Interviewer: The target is a bacterial protein containing a DUF3224 domain, and the binder is a nanobody, numbered sequentially along its chain.

Target sequence: MTQHAKGSFEVKIIPQSPTTDSTLGRMDIDKTYHGDLEAHATGTMLTAMGSGQGNGVYVAVERVTGALAGKSGSFALAHKGVMDNGAQSLVITIVPESGTGALAGITGSLNIIIKDGGHFYTLDYTLPQ

Starting nanobody: QVQLQESGGGLVQAGGSLRLSCAASGTLSSNNTMGWYRQAPGKEREFVATIDSGGSTTYADSVKGRFTISRDNAKNTVYLQMNSLKPEDTAVYYCAVADDPDGYLVNIRVYWGQGTQVTVSS

The predicted pose of the binder on its target:
């Protein structure tokens, strides 16, 4: 049975040394999740820019450690965000078999919502019984 | 187009202080993070400190308690107050800004300054 979590987060993006190709980027990610997910995450983001404004891709992985609806453990997320002539798509999924502790066996997906300058998430997930 | 200009570097004795400034010209969104990085000769550029538009800060362990990052949002300027300087702090210090106008990271832009030299003599 799919369960639903929601809340807010803060994210810090820490650029790494520039590359010789100015269309490619690498950053560290540091996040704090609040709400149904009470956790801290670290990860890495890679970017590639296309020609003209509104074209590019990012990919990222992060490990989230804390509590989800009171269950302690960790899991990893994988991100792919695409901007194609201003049209945005974003897919964030739980990495298979990345769950630990009470979160072992977790599967699901996460959505990001930007509202009134704030960062919010929804997480649709399933745990083994 | 955003351009960054660092200032405030120089030669200082160990135990001394310096204050770096970095002014951003051009248009930044309200969702940006400013930071300082440094590169010693023969080493990779390393993170020193960041401050987001809401004032939340992060520091490298090697500088905690000695360095303070701050910003003036009206002037799009970031500062680094460096106290209790050590010879190990000798490096070129770079300003960086990560601007994320959409908040989803897909359209993030990162700008770098040209750097300012800090030399700490023993």
């Amino acid at each position: 049975m799919t369960q639903h979590a929601k809340g807010s987060f803060e994210v810090k993006i820490i650029p790494q040394s520039p590359t010789t190709d100015s269309t490619l980027g690498r950053m560290d990610i540091d996040k704090t999740y609040h709400g149904d997910l009470e956790a801290h995450a670290t990860g890495t983001m890679l970017t590639a820019m296309g020609s003209g404004q509104g074209n590019g891709v990012y990919v990222a992985v992060e490990r989230v450690t804390g509590a989800l609806a009171g269950k302690s453990g960790s899991f990893a997320l994988a991100h792919k965000g695409v901007m194609d002539n201003g049209a945005q798509s974003l897919v964030i999924t739980i990495v298979p078999e990345s769950g630990t502790g009470a979160l072992a066996g977790i599967t699901g997906s996460l959505n990001i919502i930007i509202k009134d300058g704030g960062h919010f998430y929804t997480l649709d997930y399933t745990l083994p019984q | 187009q955003v351009q960054l200009q660092e200032s405030g570097g120089g030669l200082v004795q160990a135990g001394g202080s310096l204050r770096l400034s970095c002014a951003a010209s051009g248009t930044l969104s309200s969702n940006n993070t400013m930071g300082w990085y440094r590169q010693a000769p023969g080493k990779e550029r390393e993170f020193v400190a960041t401050i987001d538009s809401g004032g939340s800060t992060t520091y490298a362990d090697s500088v905690k308690g000695r360095f303070t990052i701050s910003r003036d949002n009206a002037k799009n300027t970031v500062y680094l107050q460096m106290n209790s300087l050590k010879p190990e702090d000798t490096a070129v210090y770079y300003c960086a800004v990560a601007d994320d106008p959409d908040g989803y990271l897909v359209n993030i832009r990162v700008y770098w300054g040209q750097g300012t030299q800090v030399t700490v003599s023993s």

What is the site like?

Designer: It is mostly beta strand, with hydrophobic target residues such as Ile13, Met45, Tyr58 and Met83 alongside polar Lys12, Gln88 and His119. The nanobody meets it through CDR3, CDR2 and some framework. All structures and outcomes here are computed, not measured.

Interviewer: Each candidate is compared with the template, the best design so far. Substituted residues are the binder's, and their partners are the target's. What about valine 106 to alanine, in CDR3?

Designer: Val106 rests against Tyr58, Gly81, Val82, Met83 and Gln88. With alanine the modelled interaction gets stronger, making this the template. Ala106 gains a backbone-to-backbone hydrogen bond with Val57, and the binder's Asn107 and Ile108 find new partners. The smaller side chain probably lets the loop settle closer.

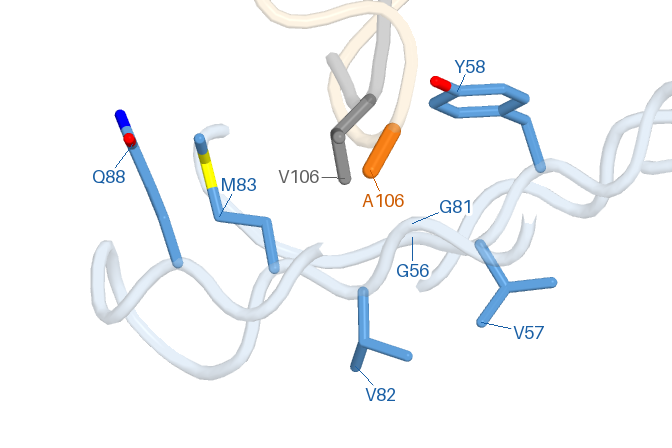
Valine 106 to alanine near target Val57, Val82 and Met83, with the old side chain gray, the new one orange and target residues blue. In every panel, a dashed line is a polar contact in that particular model; the discussion ignores those that don't recur across predictions.

Interviewer: And serine 56 to arginine, tyrosine 104 to tryptophan and alanine 106 to leucine?

Designer: In CDR2, Ser56 hydrogen-bonds to Lys12; in CDR3, Tyr104 touches Gln88 and Ala106 lies along Gly81 to Met83. The modelled interaction gets much weaker. Trp104 and Leu106 add contacts, but Arg56 has no steady partner, and the hydrogen bonds from binder residues 106 and 107 vanish. Bulk may push the loop outward.

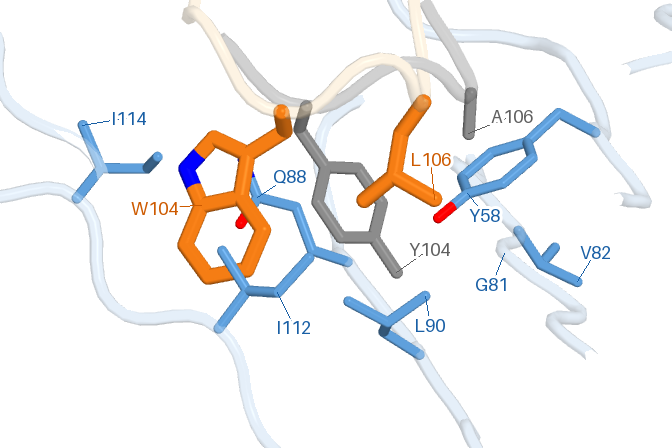
Alanine 106 to leucine and tyrosine 104 to tryptophan, near target Tyr58, Gln88 and Leu90.

Interviewer: What happens with threonine 58 to aspartate, alanine 98 to valine and aspartate 102 to glycine?

Designer: Thr58, in CDR2, grazes Lys12 and Ile14. In CDR3, Ala98 brushes Pro15 and Asp102 leans on Met83. Together the substitutions strengthen the modelled interaction, and all are kept. Asp58 forms a salt bridge with Lys12, Val98 packs against Pro15, and Gly102 just reaches Ile114. Charge pairing and tighter packing plausibly outweigh some lost hydrogen bonds.

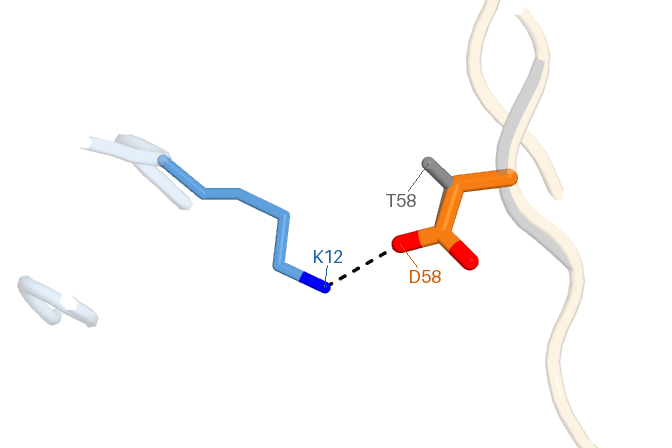
Threonine 58 to aspartate beside target Lys12, with the old binder laid onto the new pose.

Interviewer: How about glycine 103 to lysine, leucine 105 to isoleucine and valine 110 to arginine?

Designer: These are all in CDR3. Gly103 skims Ile114 and His119, Leu105 contacts Ile13, Met45 and Tyr58, and Val110 meets Pro15 and Met27. The modelled interaction is far weaker, with no reliable placement of the binder. Long, charged side chains may not suit these largely hydrophobic surroundings.

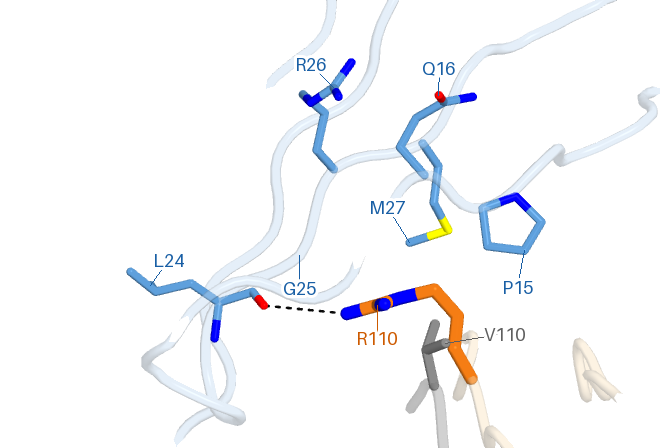
Valine 110 to arginine, near target Pro15, Arg26 and Met27.

Interviewer: Take glycine 103 to aspartate, tyrosine 104 to proline and asparagine 107 to arginine.

Designer: Gly103 is near His119, Tyr104 covers Met83, Gln88 and Ile114, and Asn107 touches Met83 and hydrogen-bonds to the Gly54 backbone. Again the modelled interaction weakens sharply. Asp103 bonds to Gln88, but Pro104 retains only Ile114 and Arg107 only Met83. Losing glycine while adding proline could distort the loop.

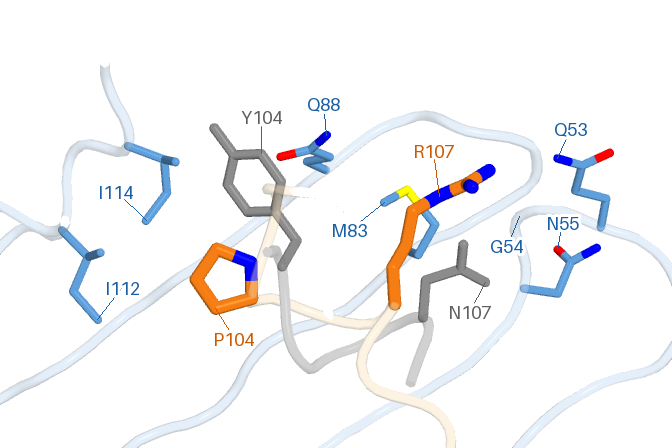
Tyrosine 104 to proline and asparagine 107 to arginine, near target Gly54, Met83 and Ile114.

Interviewer: What of aspartate 100 to isoleucine, tyrosine 104 to valine and leucine 105 to tyrosine?

Designer: Asp100, in CDR3, has no stable partner, Tyr104 lies over Met83, Gln88 and Ile114, and Leu105 sits against Ile13, Met45 and Tyr58. This candidate has a stronger modelled interaction and becomes the template. Ile100 brushes Ile13, and Val104 keeps Met83 and Gln88. Tyr105 adds Phe9, Val11, Ile112 and His119 to leucine's partners and hydrogen-bonds to His119. Its ring seems to fill a pocket, though all the substitutions share the credit.

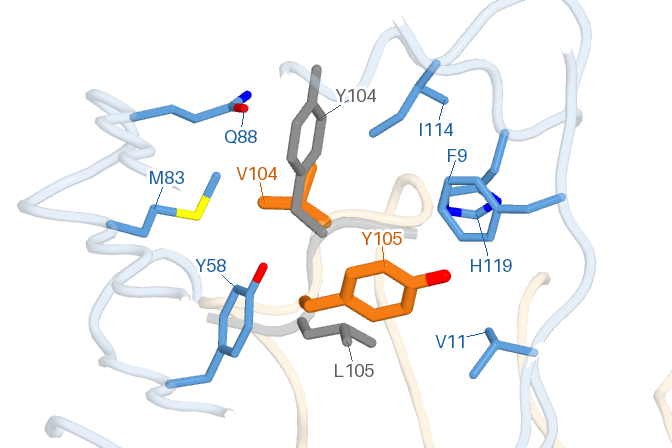
Leucine 105 to tyrosine and tyrosine 104 to valine, near target Phe9, Val11, Gln88 and His119.

Interviewer: Suppose we take glycine 102 to serine, tyrosine 105 to asparagine and arginine 109 to lysine.

Designer: Gly102 grazes Ile114, and Tyr105 occupies that pocket. Arg109, also in CDR3, touches Met49 and hydrogen-bonds to the Gly52 and Asn55 backbones. The modelled interaction gets weaker. Ser102 changes little, Asn105 reaches only Met45 and Tyr58, and Lys109 loses the hydrogen bonds. An underfilled pocket and a lost anchor probably both matter.

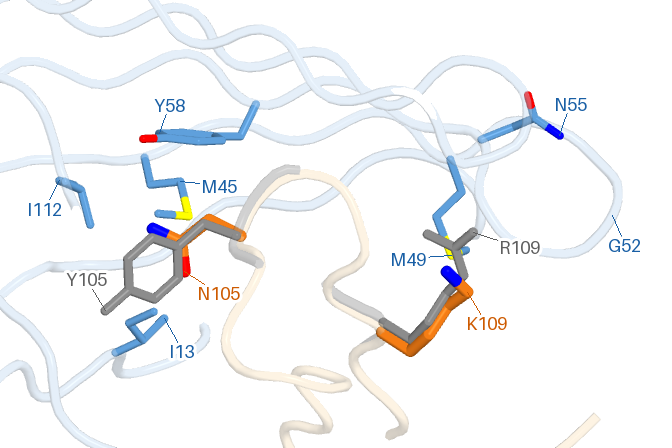
Tyrosine 105 to asparagine and arginine 109 to lysine, near target Met45, Met49, Asn55 and Tyr58.

Interviewer: And threonine 33 to serine, tyrosine 105 to phenylalanine and asparagine 107 to arginine?

Designer: Thr33, in CDR1, makes no lasting contact, Tyr105 bonds to His119 within the pocket, and Asn107 bonds to Gly54. The modelled interaction strengthens, so these carry forward. Ser33 stays clear of the target, Phe105 keeps the pocket packing, and Arg107 lies against Gly54 and Met83. Both hydrogen bonds are gone, so the contacts don't readily explain the gain.

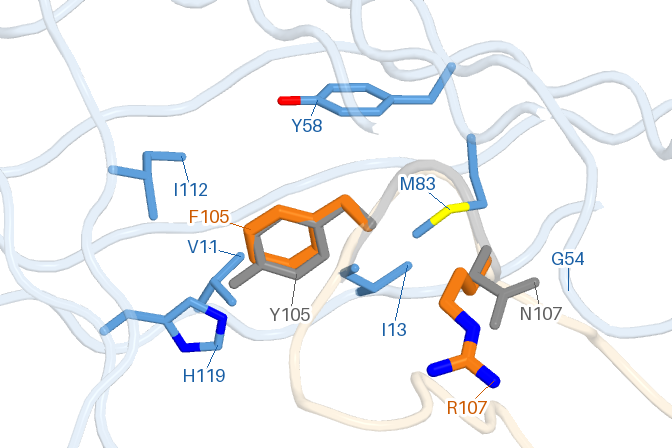
Tyrosine 105 to phenylalanine and asparagine 107 to arginine, near target Gly54, Tyr58, Met83 and His119.

Interviewer: What comes of glycine 102 to isoleucine, alanine 106 to aspartate and arginine 109 to phenylalanine?

Designer: Gly102 is beside Ile114, Ala106 touches Val82 and Met83, and Arg109 holds Met49 and the Asn55 backbone. The modelled interaction becomes much weaker, and no dependable pose emerges. Aspartate may be costly to bury here, and phenylalanine cannot supply arginine's side-chain hydrogen bonds.

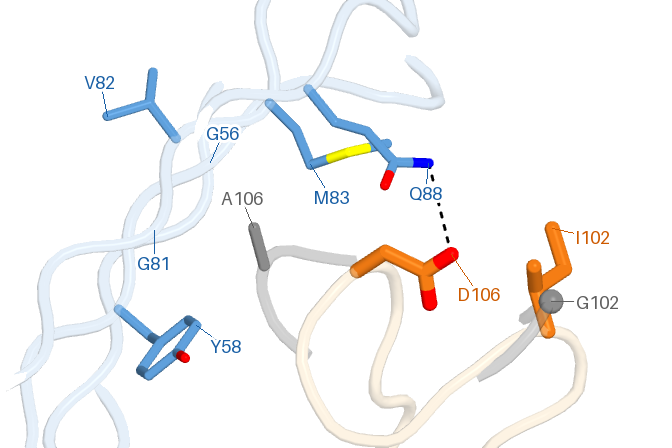
Alanine 106 to aspartate and glycine 102 to isoleucine, with target Tyr58, Val82 and Met83.

Interviewer: Consider glycine 103 to alanine, phenylalanine 105 to tryptophan and alanine 106 to glutamate.

Designer: Gly103's backbone hydrogen-bonds to His119, Phe105 fills the pocket, and Ala106 meets Val82 and Met83. The result is a far weaker modelled interaction. Ala103 keeps its bond, Trp105 bonds to His119 and Glu106 to Gln88. However, Trp105 trades Phe9 and Ile112 for Ile29 and Lys31, and the binder loses packing elsewhere. The larger side chains may displace the loop.

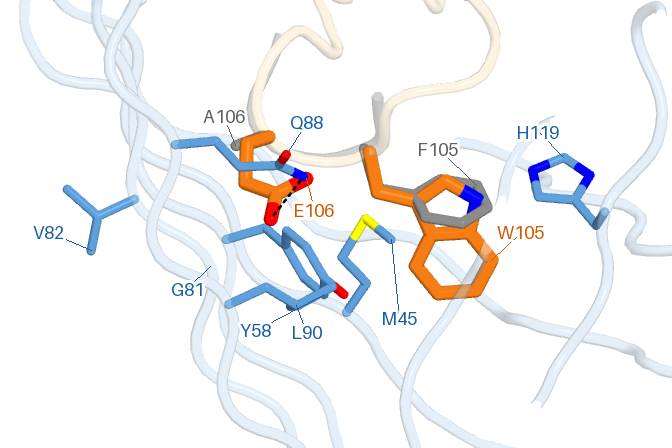
Phenylalanine 105 to tryptophan and alanine 106 to glutamate, near target Tyr58, Gln88 and His119.

Interviewer: How do glycine 102 to alanine, glycine 103 to histidine and phenylalanine 105 to valine fare?

Designer: The glycines sit by Ile114 and His119 respectively, with Phe105 in the pocket. This weakens the modelled interaction. Ala102 adds nothing, His103 exchanges the backbone bond for packing on Ile114, Gly117 and His119, and Val105 touches just Met45 and Tyr58. Valine is probably too short.

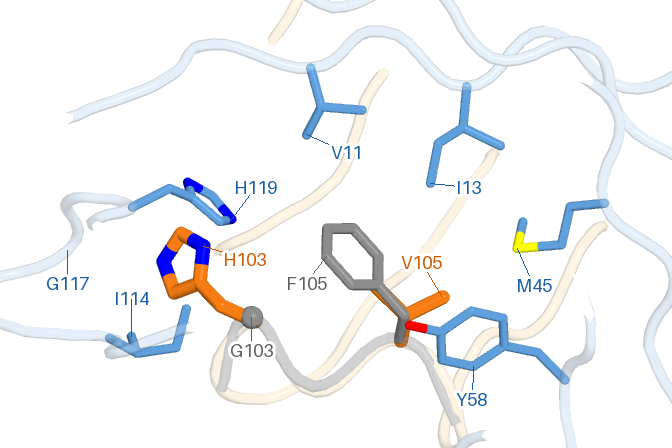
Phenylalanine 105 to valine and glycine 103 to histidine, near target Met45, Tyr58 and His119.

Interviewer: And isoleucine 100 to proline, glycine 103 to phenylalanine and phenylalanine 105 to tryptophan?

Designer: Ile100 lightly touches Ile13, Gly103 bonds to His119, and Phe105 reaches across to Phe9 and Ile112. The modelled interaction gets considerably weaker. Pro100 has no steady contact, Phe103 packs around His119 without the bond, and Trp105 misses Phe9, Ile112 and His119. That again suggests tryptophan fits poorly.

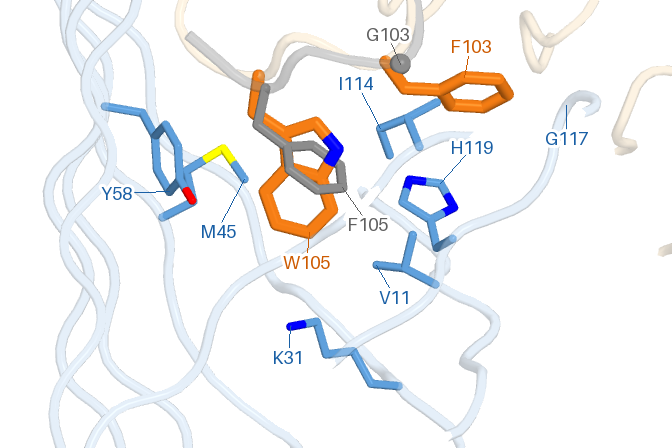
Phenylalanine 105 to tryptophan and glycine 103 to phenylalanine, near target Val11, Ile114 and His119.

Interviewer: What about valine 98 to tyrosine, phenylalanine 105 to glycine and arginine 109 to tyrosine?

Designer: Val98 nestles against Ile13 and Pro15, Phe105 is in the pocket, and Arg109 bonds to Asn55. With a much weaker modelled interaction, the binder finds no convincing position. Glycine would leave the pocket empty, and the tyrosines may crowd their sites.

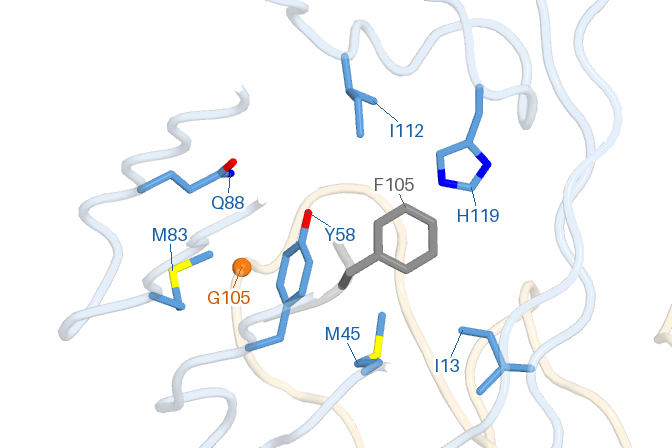
Phenylalanine 105 to glycine near target Ile13, Met45 and Tyr58, with the variant laid onto the earlier design's pose.

Interviewer: And phenylalanine 105 to alanine alone?

Designer: The ring contacts Phe9, Val11, Ile13, Met45, Tyr58, Ile112 and His119. Without it the modelled interaction is weaker. Ala105 reaches only Tyr58, and the binder's Val104 loses Gln88. This substitution isolates the ring's contribution, which most likely comes from filling the pocket.

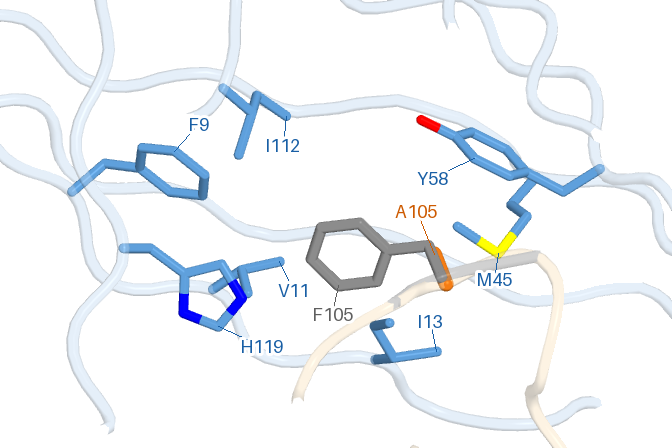
Phenylalanine 105 to alanine, among target Phe9, Val11, Met45 and Tyr58.

Interviewer: What happens with threonine 50 to arginine, alanine 96 to serine and isoleucine 100 to proline?

Designer: Thr50, in CDR2, grazes Ile14, while in CDR3 Ala96 grazes Pro15 and Ile100 grazes Ile13. The modelled interaction weakens. Arg50 lies against Lys12, Ser96 changes little, Pro100 loses contact, and the binder's Phe105 slips off Ile112. Neighbouring positive charges or a stiffer loop could be responsible.

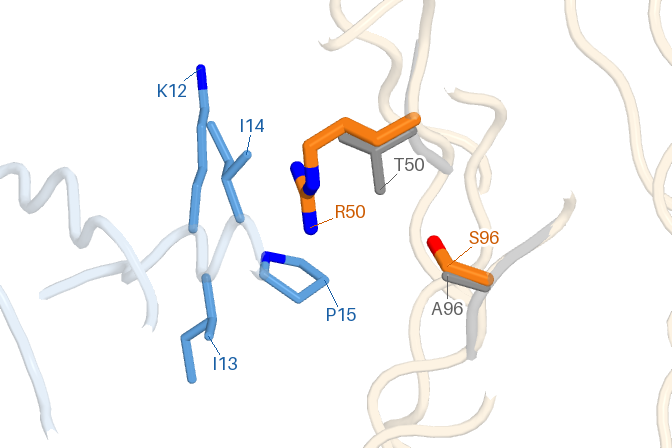
Threonine 50 to arginine and alanine 96 to serine, beside target Lys12, Ile14 and Pro15.

Interviewer: How about glycine 102 to proline, phenylalanine 105 to leucine and arginine 109 to lysine?

Designer: Gly102 skims Ile114, Phe105 spans the pocket, and Arg109 holds Met49 and Asn55. Here the modelled interaction gets far weaker. Pro102 still skims Ile114, Leu105 meets only Tyr58 and Ile114, and Lys109 lets go of Asn55. The binder's Gly103 also loses its bond to His119, which suggests a shifted loop.

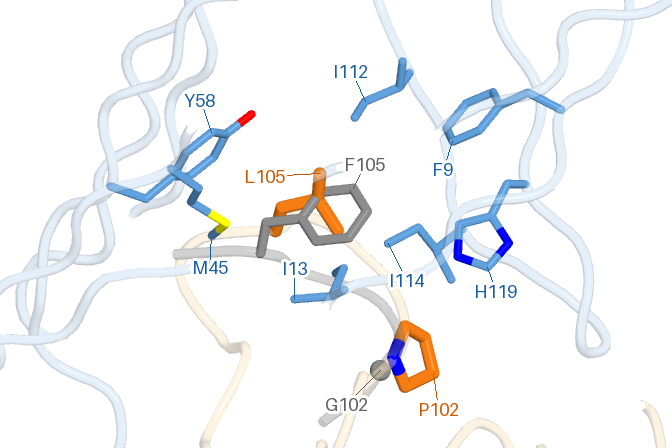
Phenylalanine 105 to leucine and glycine 102 to proline, near target Tyr58, Ile114 and His119.

Interviewer: And aspartate 58 to tyrosine, valine 98 to glycine and phenylalanine 105 to tyrosine?

Designer: Asp58 rests against Lys12, Val98 against Ile13 and Pro15, and Phe105 in the pocket. The modelled interaction turns out much weaker. The binder's new Tyr58 touches Lys12 and Ile14, Gly98 loses its packing, and Tyr105 misses Phe9 and Ile112. Since Tyr105 served well earlier, the lost charge and valine packing are likelier causes.

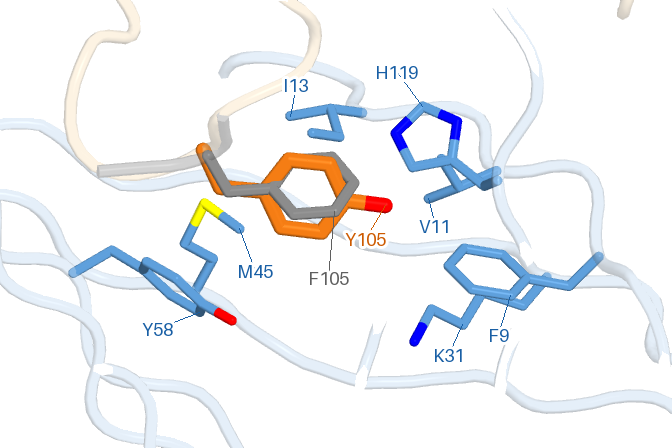
Phenylalanine 105 to tyrosine, among target Phe9, Val11, Tyr58 and His119.

Interviewer: Which design is best overall?

Designer: The standing template, with Ser33, Asp58, Val98, Ile100, Gly102, Val104, Phe105, Ala106 and Arg107. Its modelled interaction is far stronger than the starting design's, and its interface is confidently predicted.

Final nanobody: QVQLQESGGGLVQAGGSLRLSCAASGTLSSNNSMGWYRQAPGKEREFVATIDSGGSTDYADSVKGRFTISRDNAKNTVYLQMNSLKPEDTAVYYCAVVDIPGGVFARIRVYWGQGTQVTVSS

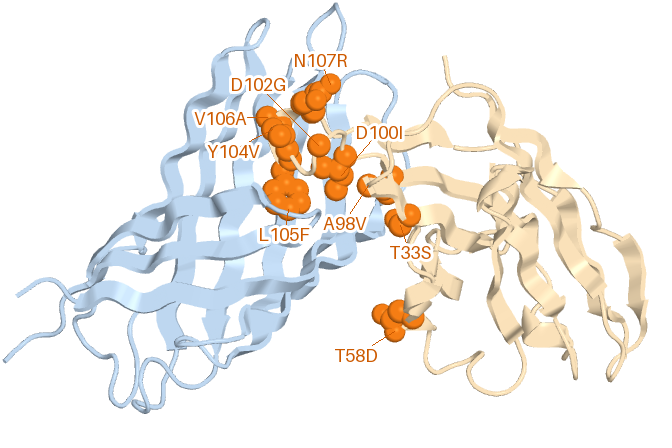
The whole final complex, with the target pale blue, the binder pale orange and side chains that differ from the start as orange spheres.

Interviewer: So what does this target want from a binder?

Designer: The predictions favor phenylalanine, or possibly tyrosine, at binder position 105, filling the target pocket around Phe9, Ile13, Met45 and Tyr58. They also favor alanine at 106, close against the target's Val82 and Met83. Those are the positions tested by single substitutions.

The other preferences come from combinations and are less certain: glycines at 102 and 103, with the latter's backbone bonding to target His119; aspartate at 58 facing Lys12; valine at 98 against Ile13 and Pro15; and arginine at 109 reaching the Asn55 backbone. The binder's Tyr37, Arg45, Phe47, Val110 and Trp112, mostly large or hydrophobic side chains, cover the target from Ile14 to Pro18.

The predictions argue against small residues or tryptophan at 105, bulk or negative charge at 106, and prolines in this stretch of CDR3.